Nanobody variants designed against Protein Syd

The target is Protein Syd from Idiomarina loihiensis.

Target sequence: MKTLEESIDALMTRYKENVPVRYTEYVEEWNSPIYGTVIDENTVEWTPCRQPEALNFDDLESALEMSFHQSIKTLFGRWYAGDLALDYQGHTISLLQTQSAEDGERLLENITGHILMKRRLKQPETVFIGLGSEDDGLLVTIDNQSGAVGLEWVGKEQHDVLSDSLAAWLDNCQPQVETDKNS

Starting nanobody, numbered sequentially along the chain: EVQLVESGGGLVQAGGSLRLFCAASGFTVAENYMAWLRQAPGKRREWVALIHSVGDTDYADSVKDRFTISRDNAKNTVSLQMNSLKPEDTAIYFCAAKTIYMTHKREYDYWGQGTQVTVSS

Predicted starting complex, target first:
Amino acid sequence: MKTLEESIDALMTRYKENVPVRYTEYVEEWNSPIYGTVIDENTVEWTPCRQPEALNFDDLESALEMSFHQSIKTLFGRWYAGDLALDYQGHTISLLQTQSAEDGERLLENITGHILMKRRLKQPETVFIGLGSEDDGLLVTIDNQSGAVGLEWVGKEQHDVLSDSLAAWLDNCQPQVETDKNS
Amino acid sequence: EVQLVESGGGLVQAGGSLRLFCAASGFTVAENYMAWLRQAPGKRREWVALIHSVGDTDYADSVKDRFTISRDNAKNTVSLQMNSLKPEDTAIYFCAAKTIYMTHKREYDYWGQGTQVTVSS
């Protein structure tokens, strides 16, 4: 049985093998550790690198008076990377990553906004981990209580459960083989 | 359908004040990054201010301490209070929004049509 860390790392390896040149938006001021060759004023090649210190959820957990499911913390605390373009059973998905420690802090702030929205709507708390590439407002989320990976429209509850766990879901994701510069 | 509609622009004397408004429909301002940008004649569009979904704000150095971005969740609007206006603040001001579900994207998803601000000397 693979650990979640092993599943994330195996996916990153598969991604690099199937998408040998990877592009993301270049913002010079961000100075991300993943940046490689600058292609033009808006585009840079990237390579994933391990986070030297995992993104820390402790302050956010204290402020929100909640505990995040460990799979969420592990996913966002393992690598700096661009978003991964994936296919899962015909769903075209962009799996979110962070590109730097500063990007991680923006992610935590955005997760706060999402959780507060779920509380206002009295819905089960979820955390977004991906976007449906073809549908505005379609999210891939983890249910914070169960760890289940599902599809969810912004402002709605999960309507399709894709997997009982993140590790199992990642093991069944395949890199999209397109060579587009978008992440 | 998402729409952003700016209002409140006009002509104002240097040193004066003006308040811009952005009314949003088709989404909720509290669930998005909301920003003001501006474009002076012959110049690139530049960022002015933003308000995060959780209420934190940030400003360009050129307007810091003179401009204040705020939002009214009940009215689903964002506003920009502009004080101590200078002729170099003359521009078309745009309201823009982007999703909280991306952190490393500079481009905004939605844009208003803009409102003209002219500061006379």

All structures and changes in binding described here are computed predictions, and none has been measured.

Trial 1 takes the starting nanobody as its template and changes H to K at position 52 and V to S at position 54, both in CDR2. H52 rests against target E109, and V54 against target E109 and T112. Predicted binding is essentially unchanged, so the template stays. K52 forms a salt bridge with E109, while S54 only grazes target T112, G113 and L116. The new charge pair may be offset by looser packing at position 54.

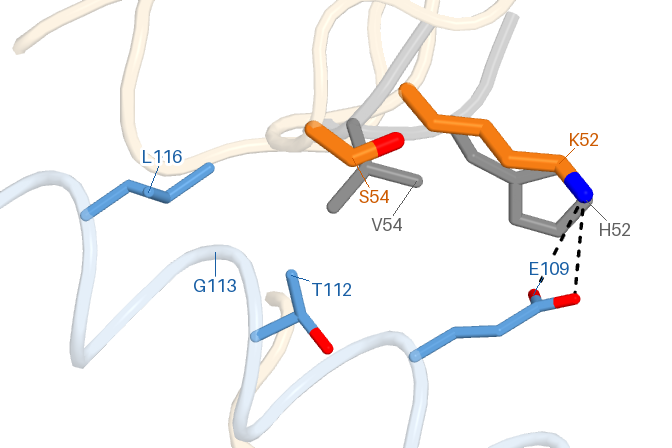
H to K at position 52 and V to S at position 54, with old side chains gray, new ones orange, and target E109, T112, G113 and L116 blue. Each close-up shows one of several predicted models, with close polar atoms joined by dashes; a bond that most other predictions lack is treated as absent in the text.

Trial 2 combines V to H at position 54 with T to Y at position 103, in CDR3. Binder T103 hydrogen bonds to target D103 and lies against target R106 and L107, while V54 meets target E109 and T112. The variant underperforms in silico and is dropped. Y103 reaches further, to target L96, Q97, N110 and F128, but binder H104 loses its contact with target Q99 and its hydrogen bond to D103. H54 makes little contact. The bulky ring may gain its contacts at its neighbor's expense.

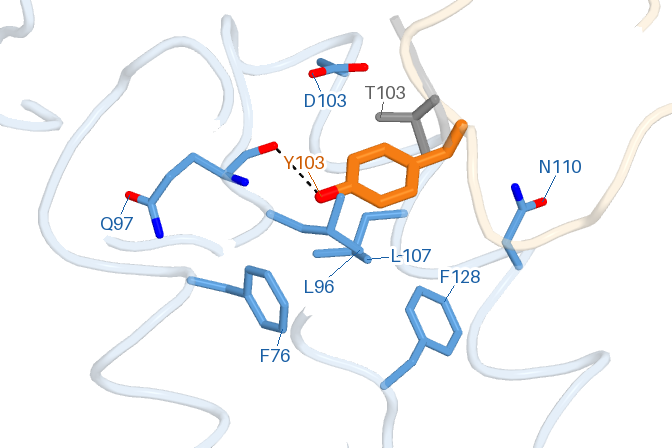
T to Y at position 103, among target L96, Q97, D103, L107 and F128.

Trial 3 replaces the same two residues, with V to H at position 54 and T to N at position 103. It performs on a par with the template in silico and is not kept. N103 preserves the threonine's contacts and adds a hydrogen bond to the backbone of target D103, while H54 again only skims the surface. Since trials 2 and 3 share H54, their difference points to position 103, where a compact side chain appears to fit better than tyrosine.

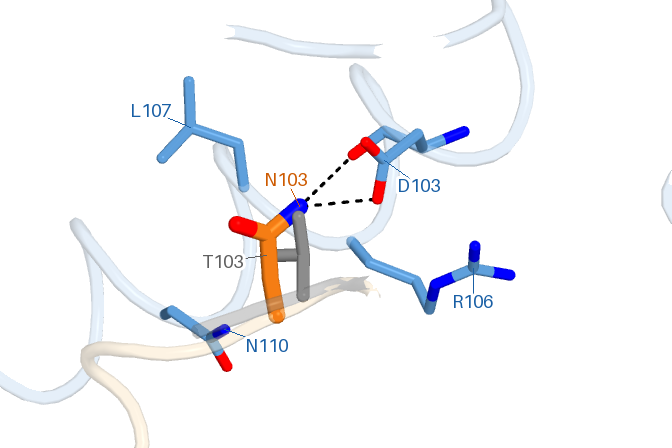
T to N at position 103, with target D103, R106, L107 and N110.

Trial 4 changes A to S at position 30, in CDR1, and V to T at position 54. A30 has no consistent target contact, and V54 sits against target E109 and T112. The pair is predicted to stabilize the complex, and this variant becomes the template. S30 lightly brushes target R120, T54 stays against T112, and binder Y33 loses its contacts with target N110. Both mutations add a hydroxyl, which may suit partly exposed sites, but the contacts do not explain the gain and neither mutation can be credited alone.

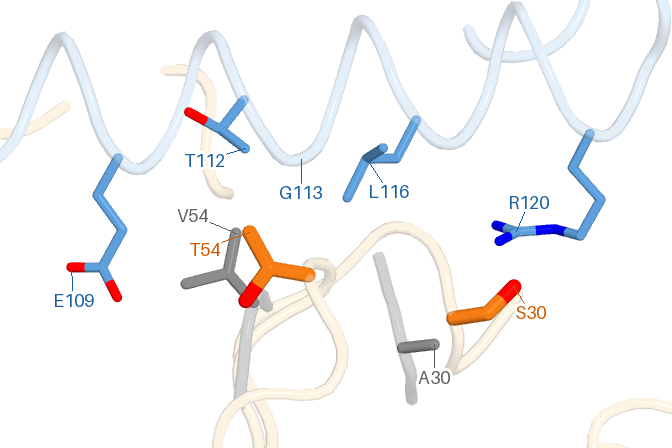
A to S at position 30 and V to T at position 54, with target E109, T112 and R120.

Trial 5 changes S to A at position 30 and Y to W at position 101, in CDR3. S30 just reaches target R120, whereas Y101 hydrogen bonds to target H114 and nestles among target F128, L139 and V154. The mutations are expected to hurt greatly and are discarded. The nanobody can no longer be placed reliably, so new contacts cannot be assigned. Because alanine at position 30 is tolerated in the starting design, tryptophan is the likelier cause: it is larger than tyrosine and lacks its hydroxyl.

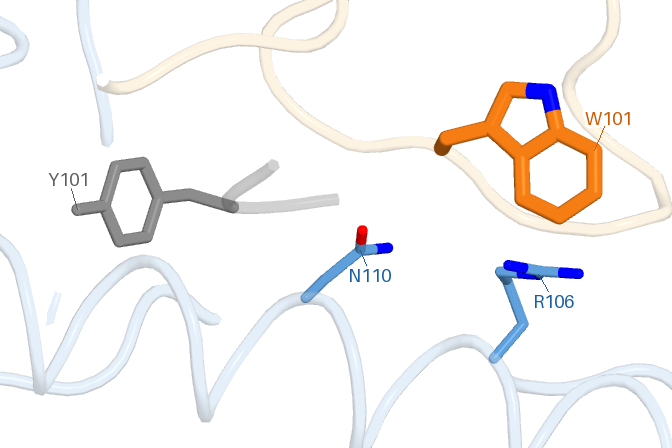
Y to W at position 101, with the old binder laid onto the new pose beside target R106 and N110.

Trial 6 changes E to M at position 31, a CDR1 site that leans on target M117. This mutation is predicted to destabilize the complex, and the template stands. M31 contacts target M117, V154 and G155, while binder R106 loses its contact with target V27. A nonpolar side chain would seem to suit this patch, and the local contacts do not account for the result.

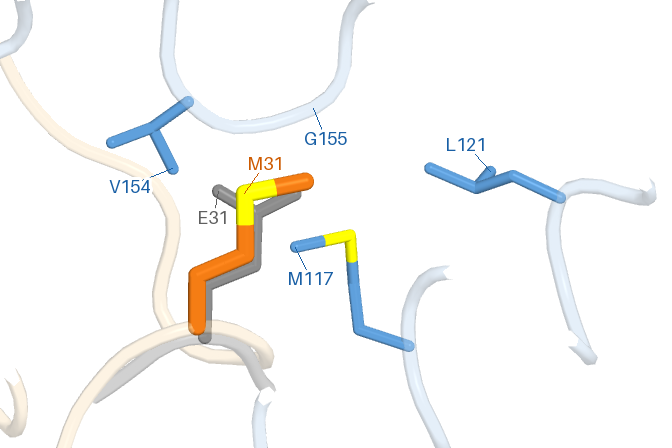
E to M at position 31, with target M117, L121, V154 and G155.

Trial 7 changes H to Y at position 52. In the present template, H52 touches target E109 and N110 and hydrogen bonds to the latter. The variant underperforms by a wide margin in silico and is set aside. Y52 makes only glancing contact with E109. Binder Y33 regains N110, but binder I100 loses its packing against target H114, and Y101 its hydrogen bond to that residue. The larger ring probably fits poorly here and disturbs the seating of CDR3.

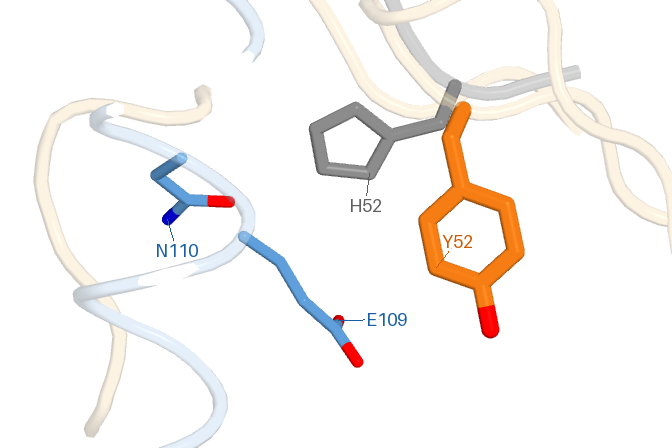
H to Y at position 52, with target E109 and N110.

Trial 8 changes E to F at position 31, again replacing the glutamate beside target M117. The variant outperforms the template in silico and takes its place. F31 lies against target M117, V154 and G155, the same partners that methionine reaches. Nonpolar character alone therefore seems insufficient. A flat, rigid ring may cover this patch more closely, and with less loss of flexibility, than a methionine chain.

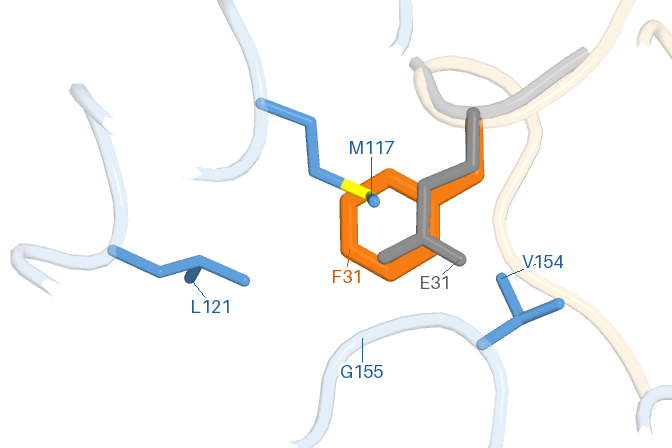
E to F at position 31, with target M117, L121, V154 and G155.

Trial 9 changes T to V at position 103, where threonine hydrogen bonds to target D103 and contacts target R106 and L107. The mutation is expected to help and is carried forward. V103 packs against all of these residues without the former hydrogen bonds. Elsewhere, binder H104 gains a hydrogen bond to target Q99, and binder Y110 to target D136. Valine keeps the branched shape of threonine with a methyl in place of the hydroxyl, suggesting that snug nonpolar packing matters more here than hydrogen bonding.

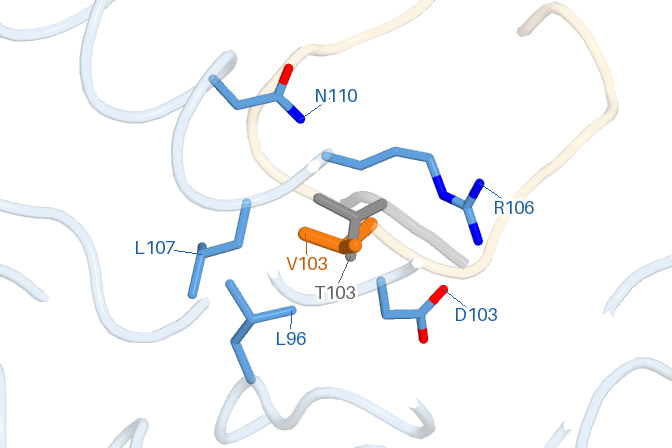
T to V at position 103, with target L96, D103, R106, L107 and N110.

Trial 10 changes D to H at position 56, in CDR2, and R to H at position 106, in CDR3. D56 holds its negative charge near that of target E109, while binder R106 contacts target V27 and forms a salt bridge with target E29. No clear change in binding is predicted, and the template is retained. H56 hardly reaches E109. H106 lacks the salt bridge but touches target V27 and W30, and its backbone hydrogen bonds to target E25. Relief of repulsion at one site may balance lost attraction at the other.

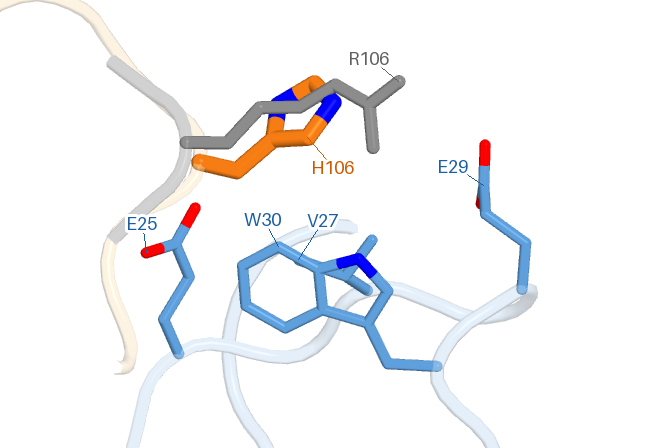
R to H at position 106, with target E25, V27, E29 and W30.

Trial 11 changes Y to L at position 101 and M to T at position 102. Y101 hydrogen bonds to target H114 amid target F128, L131, L139 and V154, and M102 also rests on L131. The pair is predicted to destabilize the complex severely and is rejected. No dependable binding geometry emerges. Shrinking both side chains plausibly leaves this hydrophobic surface poorly filled, although their separate effects are unknown.

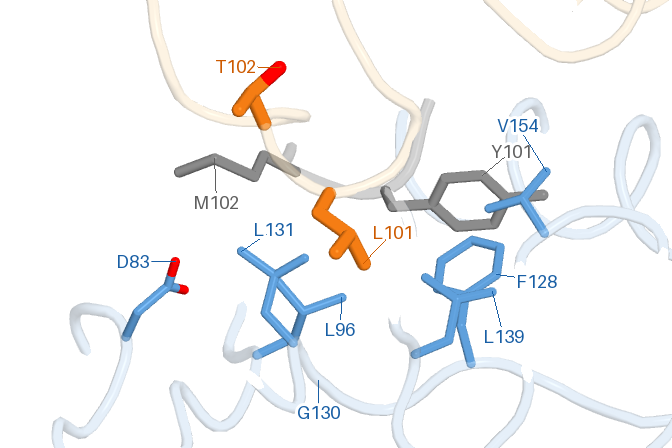
Y to L at position 101 and M to T at position 102, with target F128, L131, L139 and V154.

Trial 12 changes D to Q at position 56 and R to N at position 106, replacing the aspartate near target E109 and the arginine that meets target V27 and E29. The expected effect is neutral, so neither mutation is adopted. Q56 only grazes E109, and N106 makes the same contacts as histidine in trial 10. Binder H104 loses its hydrogen bonds to target Q99 and D103. Gains and losses may again cancel.

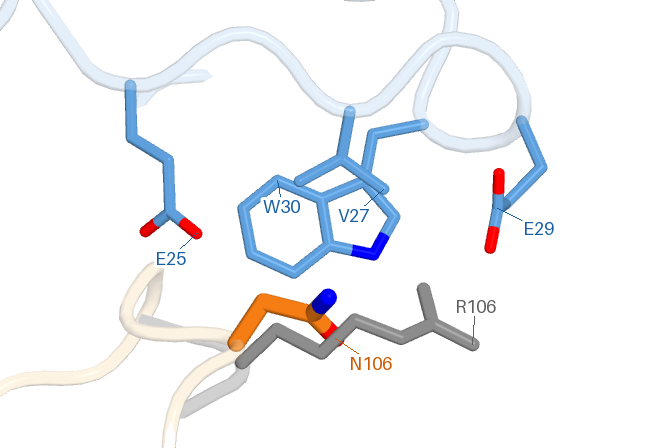
R to N at position 106, with target E25, V27, E29 and W30.

Trial 13 changes D to R at position 56 and R to S at position 106, the same residues facing target E109 and target V27 and E29. This combination outperforms the template in silico and succeeds it. R56 lies along E109 and forms a salt bridge with it, turning repulsion into attraction. S106 touches target W30 and hydrogen bonds to target E25 through both backbone and side chain. Either feature could explain the advantage over trials 10 and 12, and no variant separates them.

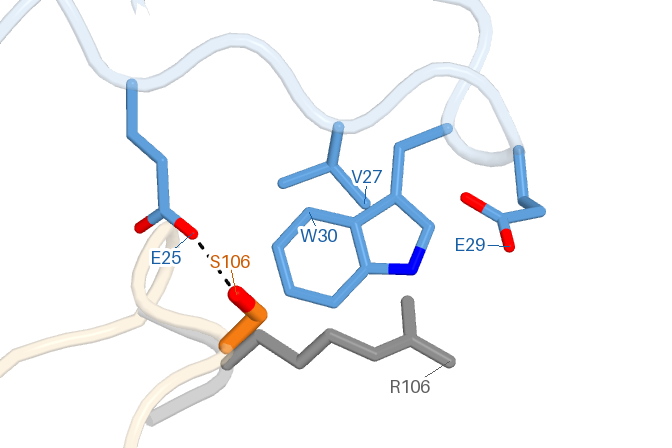
R to S at position 106, with target E25, V27, E29 and W30.

Trial 14 changes H to T at position 104, in CDR3. H104 sits against target W30 and hydrogen bonds to target Y35, Q99 and D103. The mutation is expected to hurt substantially and is not retained. T104 makes only faint contact with target E25, D83 and Q99. Binder V103 also loses its packing against target D103 and L107, and binder M102 its backbone hydrogen bond to target N110. Threonine is probably too short to sustain the polar network of the histidine ring, which may hold this stretch of the loop in place.

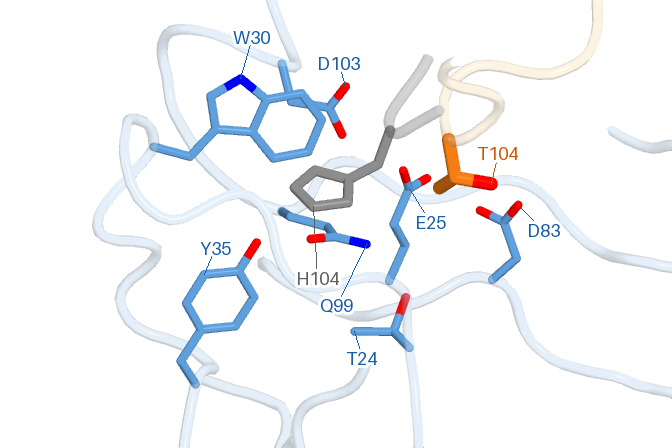
H to T at position 104, with target W30, Y35, D83, Q99 and D103.

Trial 15 changes I to F at position 100 and S to R at position 106, both in CDR3. I100 contacts target N110 and H114, and S106 engages target E25 and W30. In silico the variant underperforms heavily, leaving the template in place. F100 keeps a backbone hydrogen bond to N110 and extends to target F128 and V154, while binder R106 recovers its salt bridge with target E29. Binder F31, H52 and R56 lose packing against target V154, N110 and E109, respectively. Since earlier templates tolerate arginine at position 106, crowding by phenylalanine is a plausible cause, though losing the serine may contribute.

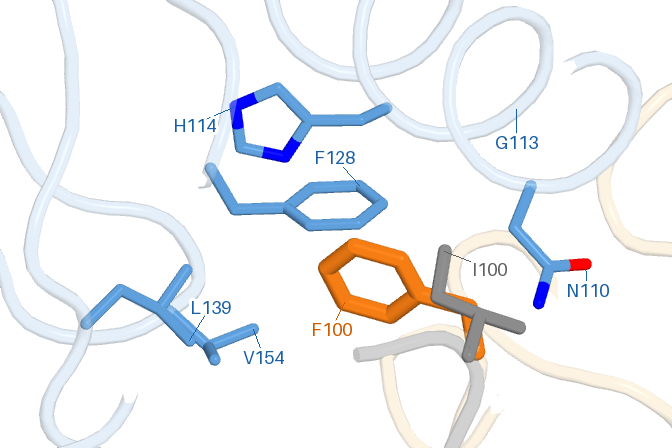
I to F at position 100, with target N110, H114, F128 and V154.

The best design overall is that of trial 13, which far outperforms the starting nanobody in silico and has a confidently predicted interface. It carries A to S at position 30, E to F at position 31, V to T at position 54, D to R at position 56, T to V at position 103 and R to S at position 106.

Final sequence: EVQLVESGGGLVQAGGSLRLFCAASGFTVSFNYMAWLRQAPGKRREWVALIHSTGRTDYADSVKDRFTISRDNAKNTVSLQMNSLKPEDTAIYFCAAKTIYMVHKSEYDYWGQGTQVTVSS

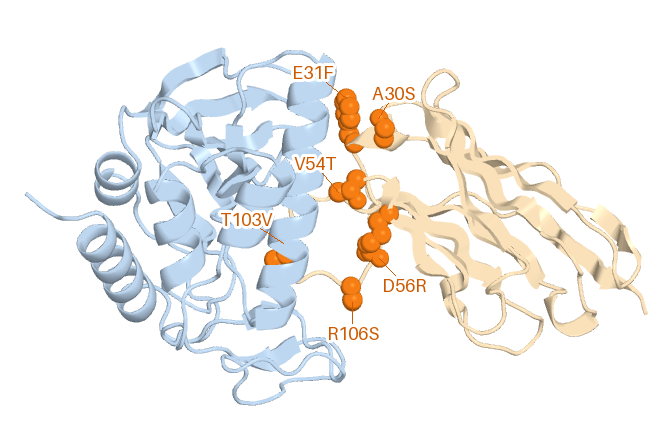
The whole final complex, with the target pale blue, the binder pale orange, and side chains that differ from the start as orange spheres.

Against Syd, the predictions favor an interface centered on CDR3. Binder Y101 supplies an aromatic ring for the hydrophobic surface around target F128 and a hydrogen bond to target H114, flanked by nonpolar I100 and M102. Binder H104 supplies a polar ring that links target Y35, Q99 and D103. Position 103 does best with a compact, nonpolar valine. In the other loops, the predictions favor phenylalanine over methionine or glutamate at position 31, and histidine at position 52, where lysine also appears tolerated. Serine at position 30 with threonine at 54 is favored as a pair, as is arginine at 56, facing target E109, with serine at 106, facing target E25. The predictions argue against shortening H104 or placing tyrosine at position 52 or 103. On the less direct evidence of paired mutations, they also argue against replacing Y101, shrinking M102 or enlarging I100. A side chain that touches more of this target is not necessarily favored, particularly when other binder residues lose their contacts in exchange.